# Reshaping a nanobody against the flagellar chaperone FliS

The starting design is a 114-residue nanobody (VHH) modelled against helices of FliS, a flagellar export chaperone from Liquorilactobacillus.

Target sequence: MGYREVNNDYLRTQVMSASPIKLIIMLYEGAIKSLRIAERAIEDKDVPRAHRYLRSAKKIVNELKSSVDTTVEGDVPEQLVRLYEYCSNQLMVANLTKDTKPVDIVIHILNELLESWKKIATEK

Starting binder: QVQLVESGGGLVQAEGSLRLSCLVSGDTGFIITLGWYRQAPGKQREFVARIILGRPLDYADSVRGRFTISKDNSKKTLYLQMGSLQPEDTAVYYCRLSSNREYWGQGTQVTVSS

Predicted complex (target, then binder):
């Protein structure tokens, strides 16, 4: 302990082995942007626009899921996969019902995780 | 339904130690983040430490090396072990849980005297 800091090794390992952290951050930000556009479209009753942006965000979430390195030791990779699956299902529900509540849930989850990726990106 | 109850605060002298506890009750769903925040008088609430997906990830620079976050899943309790306490650590300490929504405790007062 006193000679080496042991903190976010699992997330750092995932980033270095699967995708550059800057790419992960860009995907998160792209998904969140698409979801906010979809929310506005739902509120405006613009169903085709809502459908298009929900599908775009769901595709990004599925790309994030497929990029998780499940060979990394520990339970974080499997937990990330389950979270991305949950998000993908929520976006399917949002698109089926044209309801913003599942979209808000996904935005919340993505923002929580994005803060962690950004912190890792700014550390030396 | 979900409740976070902090305990373990109190008055302690500089360079002293305290361990804060946060008991989590209710059906939380899938927990993403468990963490500690603090608010000193006249200041904004600030981040202290957090666990992401069950692993310690992140500490504020001002507490790194002095504070340790941990949890005991069997007791449903989040801990903050605070060492080398200084007067600037004086604040109300809040527990935060994030799942599909966020929850906050009511806080526990920590006062560090010189």
């Amino acid at each position: 302990m006193g000679y080496r800091e042991v903190n976010n090794d699992y997330l750092r390992t995932q980033v270095m082995s699967a995708s550059p952290i800057k790419l992960i951050i860009m995907l998160y930000e792209g998904a969140i942007k698409s979801l906010r556009i979809a929310e506005r479209a739902i509120e405006d009753k613009d169903v085709p626009r809502a459908h298009r942006y929900l599908r775009s965000a769901k595709k990004i979430v599925n790309e994030l899921k497929s990029s998780v390195d499940t060979t990394v030791e520990g339970d974080v990779p499997e937990q990330l996969v389950r979270l991305y699956e949950y998000c993908s299902n929520q976006l399917m529900v949002a698109n089926l019902t044209k309801d913003t509540k599942p979209v808000d849930i996904v935005i919340h989850i993505l923002n929580e995780l994005l803060e962690s990726w950004k912190k890792i990106a700014t550390e030396k | 339904q979900v409740q976070l109850v902090e305990s373990g605060g109190g008055l302690v002298q500089a360079e002293g130690s305290l361990r804060l506890s946060c008991l989590v009750s209710g059906d939380t769903g899938f927990i993403i983040t468990l963490g500690w925040y603090r608010q000193a008088p006249g200041k904004q609430r600030e981040f202290v430490a957090r666990i992401i997906l069950g692993r310690p990830l992140d500490y504020a620079d001002s507490v790194r090396g002095r504070f340790t976050i941990s949890k005991d899943n069997s007791k449903k309790t989040l801990y903050l072990q605070m060492g080398s306490l200084q007067p600037e650590d004086t604040a109300v300490y809040y527990c935060r849980l994030s799942s599909n929504r966020e929850y906050w405790g009511q806080g526990t007062q920590v006062t560090v005297s010189s």

All structures, and all verdicts on whether binding rises, falls or holds, are computed rather than measured. Numbering is sequential along each chain, not by an antibody scheme.

The binder's CDR1 loop lays Phe30 and Ile32 on a patch around target Leu83. In CDR2, Arg50 and Asp58 form salt bridges with target Glu115 and Lys119, while CDR3 makes polar contacts with target His108 and Glu112. Each step changes the best binder so far, called the reference.

## Step 1: L57I and S98F

Q: Leu57 in CDR2 rests on target Ser116, and Ser98 in CDR3 hydrogen-bonds to target His108 and Glu112. Are L57I and S98F a gain-of-affinity pair?

A: No, predicted affinity falls sharply, and the starting design stays. No reliable pose emerges. Phenylalanine lacks serine's hydroxyl and may be too large for this polar spot.

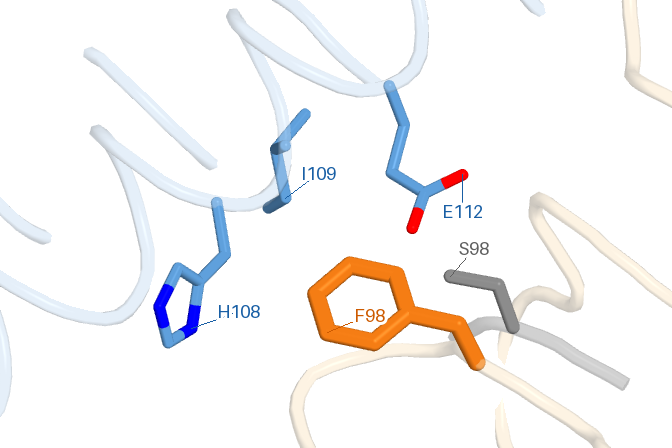
S98F beside target His108, Ile109 and Glu112, with the old side chain gray, the new one orange and target residues blue. In every panel, a dashed line is a polar contact in that particular model; the text goes by what most predictions agree on, which may be fewer bonds.

## Step 2: G54L and L57P

Q: In CDR2, Gly54 has no lasting contact, while Leu57 lies against target Ser116. Should the G54L, L57P variant be considered a downgrade?

A: Yes, a large predicted downgrade, and it is dropped. The binder cannot be placed with confidence. The pair may distort CDR2, but the contacts do not establish a cause.

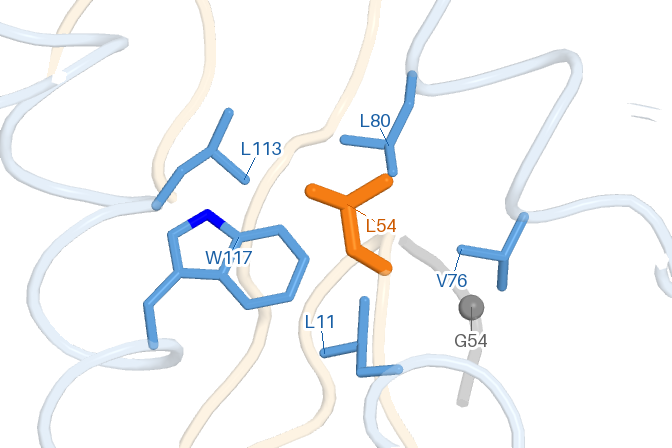
G54L laid onto the earlier pose, near target Leu11, Val76, Leu80, Leu113 and Trp117.

## Step 3: T33R and N100W

Q: Thr33 in CDR1 grazes target Glu112, and Asn100 in CDR3 brushes target Tyr86, Ile105 and His108. A colleague asks: does the T33R, N100W variant bind more poorly?

A: Yes, it is predicted to bind far more poorly, so the reference stands. Its position on the target is uncertain. Arginine could in principle pair with glutamate, but both replacements are bulky and may crowd the interface.

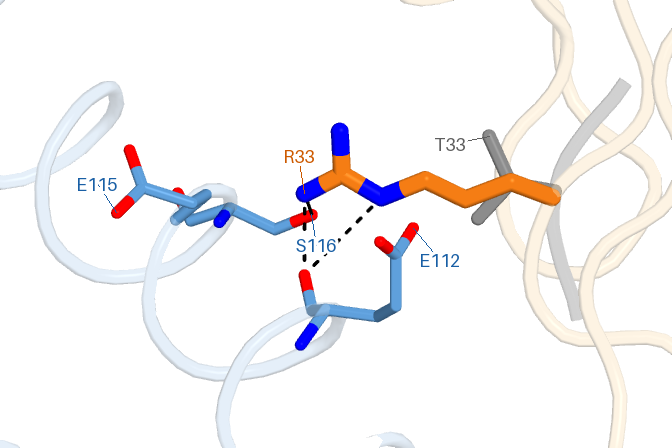
T33R with target Glu112, Glu115 and Ser116.

## Step 4: Y59R and N100S

Q: Tyr59 in CDR2 makes no persistent contact, and Asn100 lightly meets target Tyr86, Ile105 and His108. Do Y59R and N100S bring about stronger binding?

A: No, modelled binding weakens greatly, and neither is kept. No convincing complex forms. The faint original contacts do not explain so large a loss.

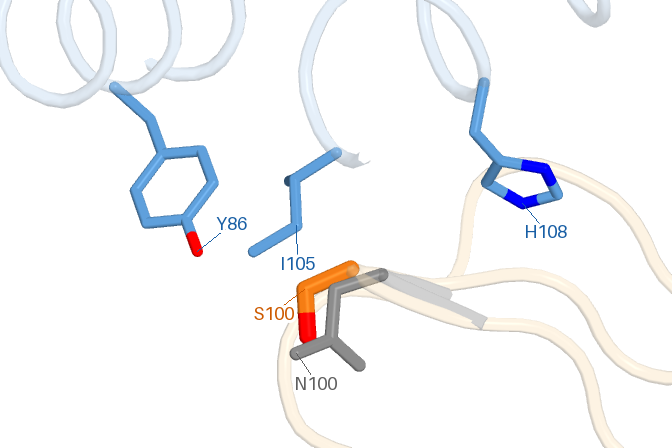
N100S with target Tyr86, Ile105 and His108.

## Step 5: R55I, L57T, N100L and R101G

Q: In CDR2, Arg55 skims target Tyr10 and Gly74 to Val76, and Leu57 rests on target Ser116. In CDR3, Asn100 and Arg101 both graze target His108. Is combining R55I, L57T, N100L and R101G a gain or a loss?

A: A predicted loss, so the reference holds. The binder shifts, with Ile55 bonding backbone to backbone with target Asn8 and packing against Leu11, Ser116 and Ile120. Leu100 meets target Tyr86, and the Gly101 backbone bonds to target His108. However, Thr57 only brushes target Glu5, and Phe30 leaves target Gln79. The new contacts apparently do not repay the rearrangement.

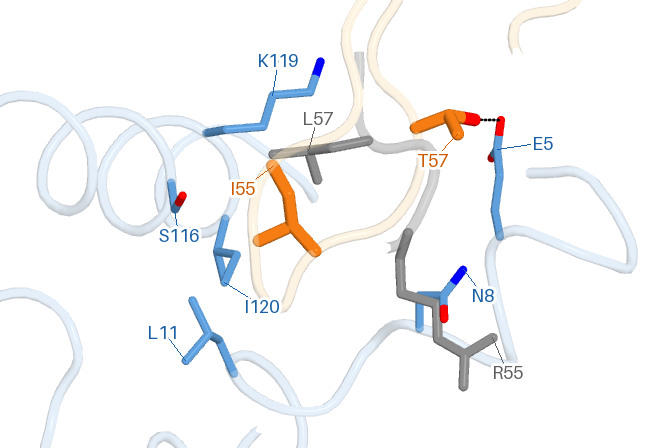
R55I and L57T, with the old binder laid onto the new pose, near target Glu5, Asn8, Leu11, Ser116 and Ile120.

## Step 6: I52T and G54Y

Q: Ile52 in CDR2 sits against target Ser116, while Gly54 has no regular partner. Would you expect I52T and G54Y to help the binder engage?

A: No, predicted engagement is about the same, and the reference is retained. In a shifted pose, Tyr54 covers target Leu113 and Ser116, and Arg55 forms a salt bridge with target Glu123. Packing fades at binder positions 30, 52 and 57, so gains and losses may cancel.

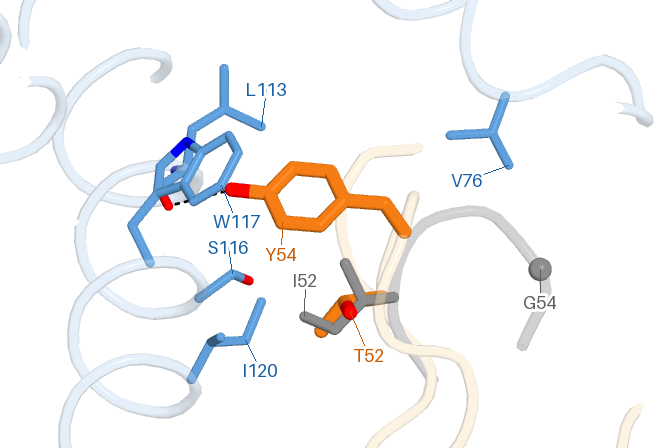
G54Y and I52T, with the old binder laid onto the new pose, near target Leu113, Ser116 and Trp117.

## Step 7: T33D and R101G

Q: Thr33 just reaches target Glu112, and Arg101 just reaches target His108. Are T33D and R101G gain-of-affinity changes?

A: No, together they greatly reduce predicted affinity and are discarded. No dependable pose is found. Asp33 would bring a negative charge near target Glu112, making repulsion plausible, while glycine may loosen CDR3.

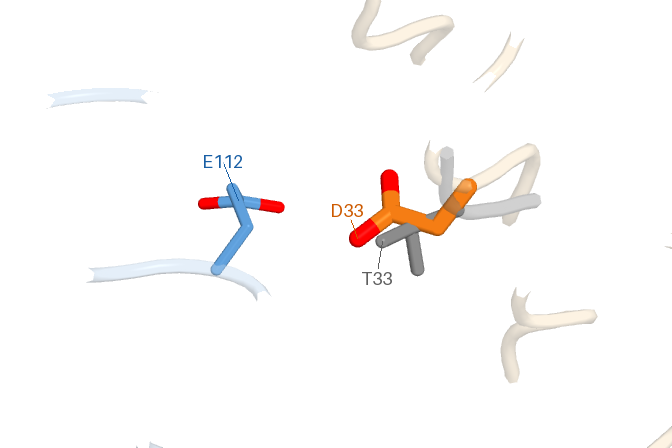
T33D beside target Glu112.

## Step 8: P56I and N100Q

Q: Pro56 in CDR2 grazes target Asn8, and Asn100 brushes target Tyr86, Ile105 and His108. Is the P56I, N100Q variant a downgrade from the reference?

A: No, it is a predicted upgrade and becomes the reference. The pose moves, setting Ile56 against target Val76 and Gln100 against target Tyr86 and Ile105, while Leu57 leaves target Ser116. A hydrophobic contact and glutamine's longer reach may both help, though their shares cannot be separated.

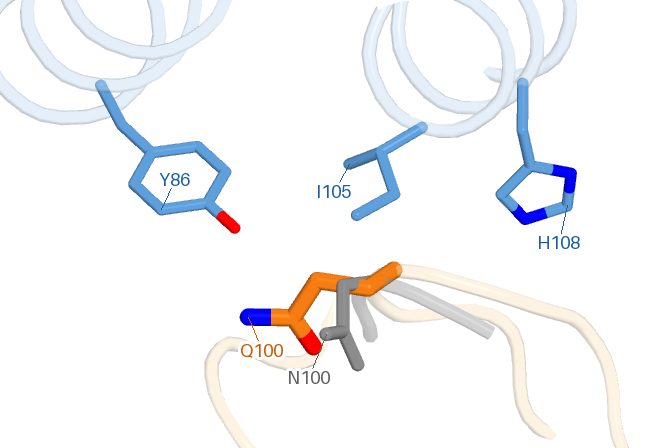
N100Q with target Tyr86, Ile105 and His108.

## Step 9: T33V and I56P

Q: Thr33 now packs against and hydrogen-bonds to target Glu112, and Ile56 touches target Val76. A colleague wonders about T33V with I56P: is binding poorer?

A: Yes, computed binding is much poorer, and the step 8 design stays. As the binder shifts, Val33 hardly reaches target Glu112, Ile32 loses its packing there, and Pro56 has no stable partner. Valine resembles threonine in shape but lacks the hydroxyl, so the missing hydrogen bond probably contributes.

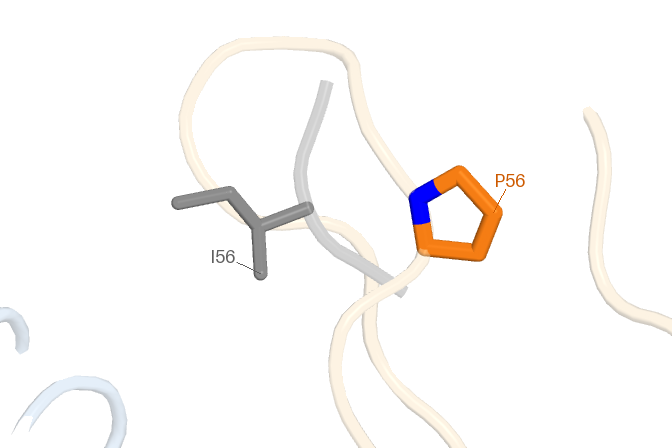
I56P, with the old binder laid onto the new pose and no target residue close enough to draw.

## Step 10: I32F, T33V, L57A and S98D

Q: Ile32 in CDR1 nestles against target Ile109, Glu112 and Leu113. Binder Thr33 and Ser98 hydrogen-bond to that glutamate, while Leu57 has no firm contact. Do I32F, T33V, L57A and S98D produce stronger binding?

A: No, predicted binding is far weaker, and all are dropped. No trustworthy pose remains. Removing the hydroxyls around target Glu112 while adding a like charge is a likely cause.

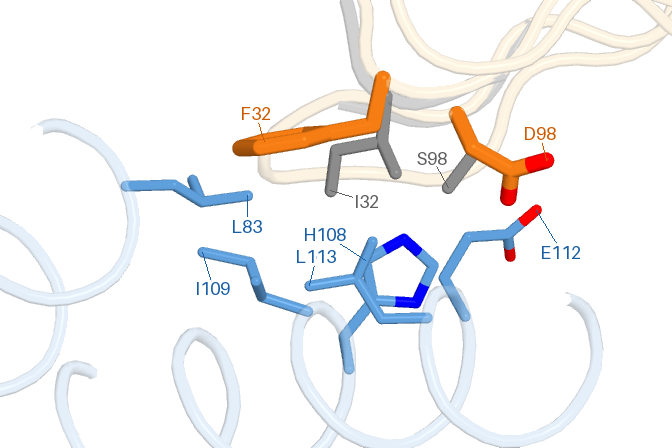
I32F and S98D laid onto the earlier pose, near target Leu83, His108, Ile109, Glu112 and Leu113.

## Step 11: I32Y and T33N

Q: Ile32 contacts target Ile109, Glu112 and Leu113, and Thr33 bonds to the same glutamate. In your view, is I32Y with T33N a gain or a loss?

A: Seemingly a large loss in predicted binding, leaving the reference unchanged. The binder finds no clear placement. Tyrosine may overfill isoleucine's space, and asparagine may not reproduce threonine's bonding geometry.

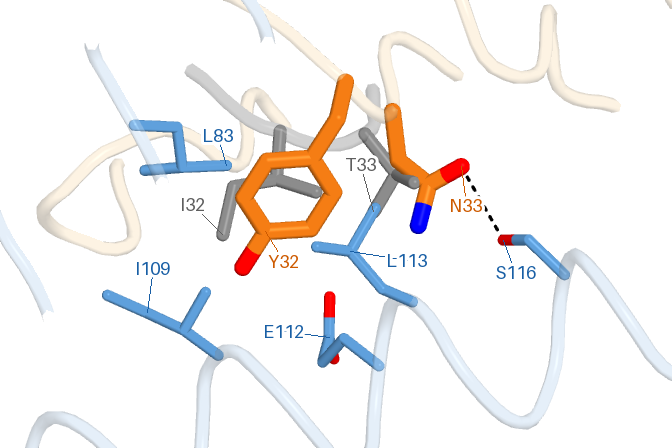
I32Y and T33N with target Leu83, Ile109, Glu112 and Leu113.

## Step 12: I56L and Q100G

Q: Ile56 leans on target Val76, and Gln100 on target Tyr86 and Ile105. Should I56L and Q100G help the binder engage?

A: No, they are expected to hinder it severely and are not kept. Leu56 holds no lasting contact, Gly100 only skims target Ile105 and His108, and the Ser99 backbone loses its bond to target His108. Glycine may both remove packing and make CDR3 too flexible.

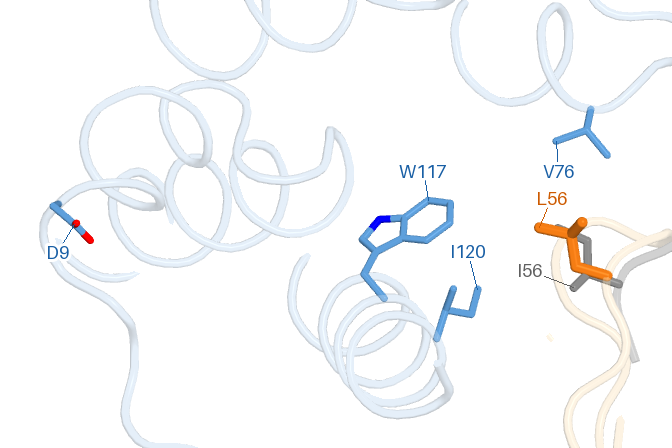
I56L with target Asp9, Val76, Trp117 and Ile120.

## Step 13: F30Y and S98K

Q: Phe30 in CDR1 lies on target Gln79 and Leu83, and Ser98 bonds to target His108 and Glu112. Do F30Y and S98K amount to a gain of affinity?

A: No, predicted affinity drops steeply, so the reference stands. The pose is unresolved. Lysine complements glutamate's charge, but is probably too long to replace serine's close hydrogen bonds.

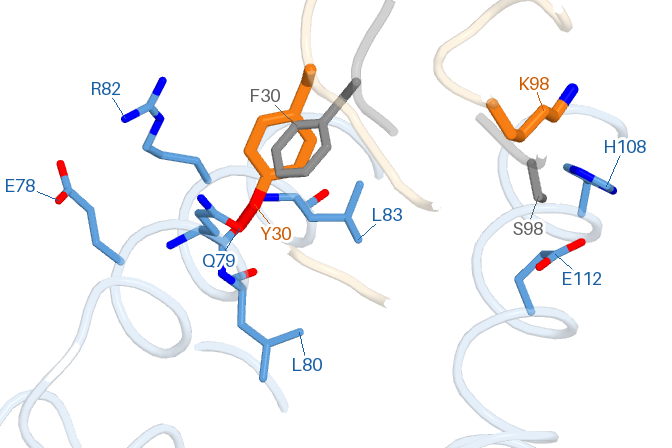
F30Y and S98K with target Gln79, Arg82, Leu83, His108 and Glu112.

## Step 14: S98D and Q100L

Q: Ser98 bonds to target His108 and Glu112, while Gln100 rests on target Tyr86 and Ile105. Does S98D with Q100L count as a downgrade?

A: Yes, a major predicted downgrade, and both are set aside. No credible complex emerges. As in step 10, Asp98 may repel target Glu112, although Leu100 could share the blame.

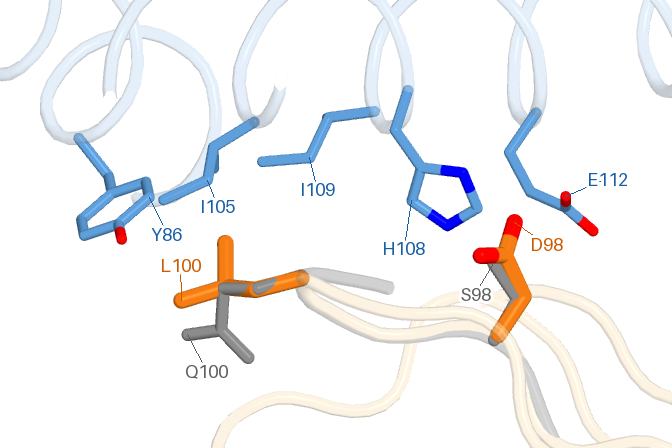
S98D and Q100L laid onto the earlier pose, near target Tyr86, Ile105, His108 and Glu112.

## Step 15: I32L, I56S, Q100L and R101G

Q: Ile32 meets target Ile109, Glu112 and Leu113; Ile56, target Val76; and Gln100, target Tyr86 and Ile105. Arg101 grazes target His108. Would you tell a colleague that I32L, I56S, Q100L and R101G make binding poorer?

A: Yes, far poorer in the prediction, and none carries forward. The binder has no well-defined pose. Altered packing in all three loops may be responsible, but no single change can be blamed.

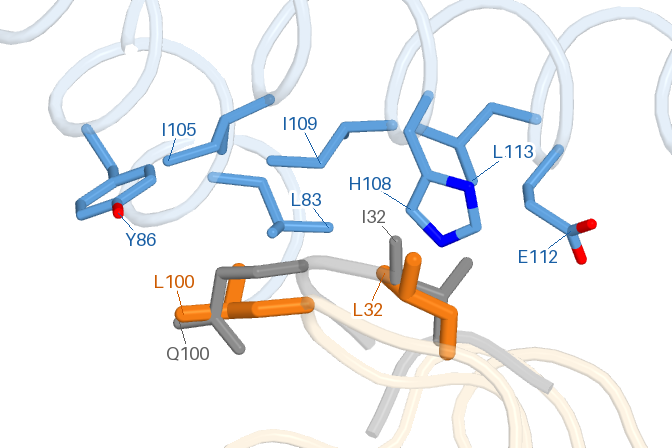
I32L and Q100L with target Leu83, Tyr86, Ile105, Ile109 and Leu113.

## Step 16: F30Y, R55M, I56P and D58E

Q: Phe30 touches target Gln79 and Leu83. Arg55 forms a salt bridge with target Asp75 and, like Ile56, lies against target Val76. Asp58 scarcely reaches target Lys119. Do F30Y, R55M, I56P and D58E strengthen binding?

A: No, modelled binding weakens, and the reference remains. In a shifted pose, Tyr30 meets target Arg82 and Leu83; Met55, target Leu11, Ser116 and Ile120; and Pro56, target Asn8 and Asp9. Glu58 pairs with target Lys119, and CDR2 gains backbone bonds. Losing the Arg55 salt bridge and Thr33's packing against target Glu112 may outweigh these additions.

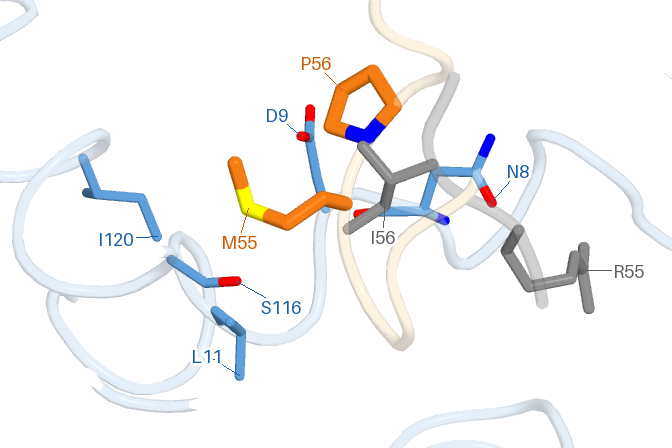
R55M and I56P, with the old binder laid onto the new pose, near target Asn8, Asp9, Leu11, Ser116 and Ile120.

## Step 17: T28P, F30L, L34M and Q100N

Q: In CDR1, Thr28 and Leu34 lack steady contacts, while Phe30 touches target Gln79 and Leu83. Gln100 rests on target Tyr86 and Ile105. Is combining T28P, F30L, L34M and Q100N a gain or a loss?

A: A predicted gain, and this becomes the reference. Leu30 packs against target Arg82 and Leu83, and Leu53 reaches target Leu113. Pro28 and Met34 still lack partners, and Asn100 makes only light contact. CDR1 may fit better, though the contacts explain the gain only partly.

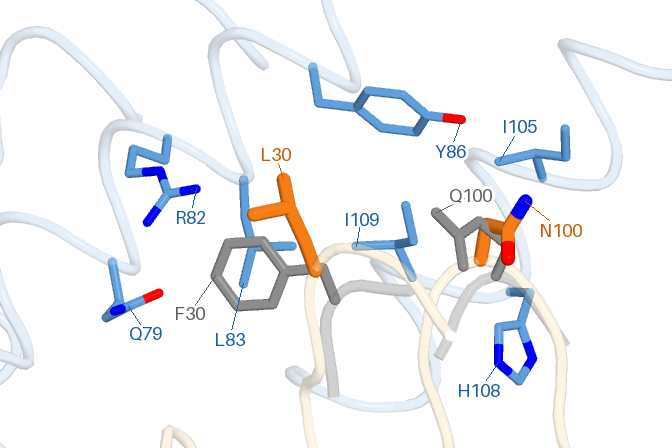
F30L and Q100N with target Gln79, Arg82, Leu83, Tyr86 and Ile105.

## Step 18: I56P and L57P

Q: Ile56 now touches target Val6, Tyr10, Leu11 and Val76. Leu57 lies on target Tyr3 and shares backbone bonds with target Arg4 and Val6. Would you expect I56P and L57P to help engagement?

A: Yes, they are predicted to help, and both are kept. The pose shifts: Pro56 meets target Asp9, Pro57 has no lasting contact, and Leu53 trades target Leu113 for Gln79. Arg55 leaves target Asp75 and Val76, while Gly54 gains backbone bonds with target Tyr10 and Leu11. Each proline appeared earlier in losing combinations, so the benefit may depend on the pair stiffening CDR2 in this background.

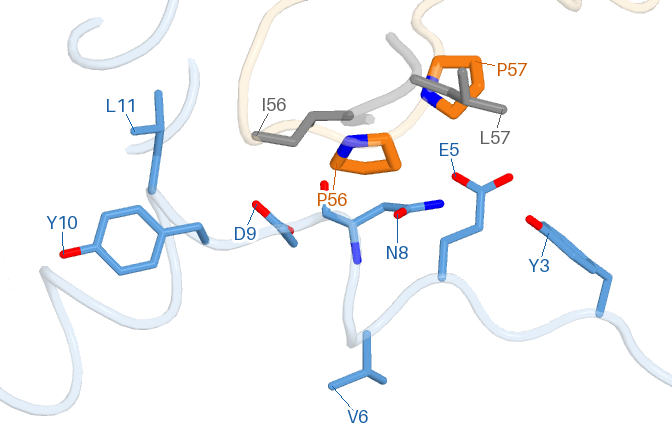
I56P and L57P with target Tyr3, Val6, Asn8, Asp9, Tyr10 and Leu11.

## The resulting design

The step 18 design is the best overall, with a confidently modelled interface and far better predicted binding than the start. It carries T28P, F30L, L34M and L57P; positions 56 and 100 have returned to their original residues.

Final binder: QVQLVESGGGLVQAEGSLRLSCLVSGDPGLIITMGWYRQAPGKQREFVARIILGRPPDYADSVRGRFTISKDNSKKTLYLQMGSLQPEDTAVYYCRLSSNREYWGQGTQVTVSS

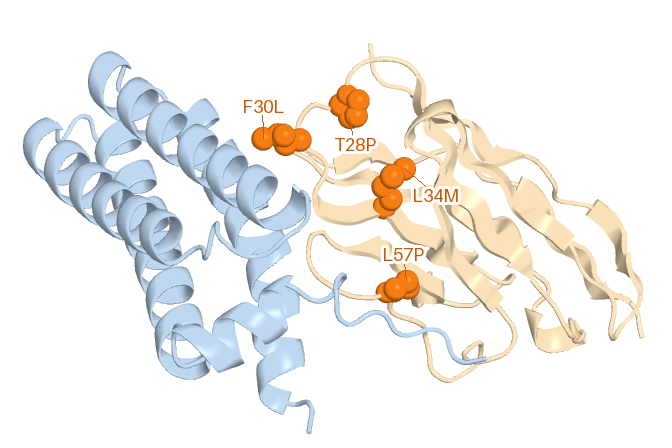
The whole final complex, with the target pale blue, the binder pale orange and side chains that differ from the start as orange spheres.

## What this target wants from a binder

The predictions favor small hydroxyl side chains around target Glu112. Binder Thr33 and Ser98 hydrogen-bond to it, Arg96 supplies a salt bridge, and Ser98 and the Ser99 backbone hold target His108. Every variant that replaces Thr33 or Ser98 fares far worse, although always alongside other changes.

Nearby, they favor aliphatic packing, with Leu30 on target Arg82 and Leu83, Ile32 on target Leu83, Ile109 and Leu113, and Leu53 on target Val76 and Gln79. At binder position 100, beside target Tyr86, the improved designs carry an amide, either asparagine or glutamine.

In CDR2, the favored shape lets the Gly54 and Arg55 backbones pair with target Asn8, Tyr10 and Leu11, perhaps aided by binder Pro56 and Pro57. Complementary charges complete the interface: Arg50 with target Glu115, Arg55 with target Asp9 and Glu123, and Asp58 with target Lys119.

The predictions argue against bulk, charge or a missing hydroxyl at binder positions 33 and 98, replacing Ile32, and glycine at 100 or 101. They also suggest that extra hydrophobic contact is not enough when it comes at the expense of existing interactions.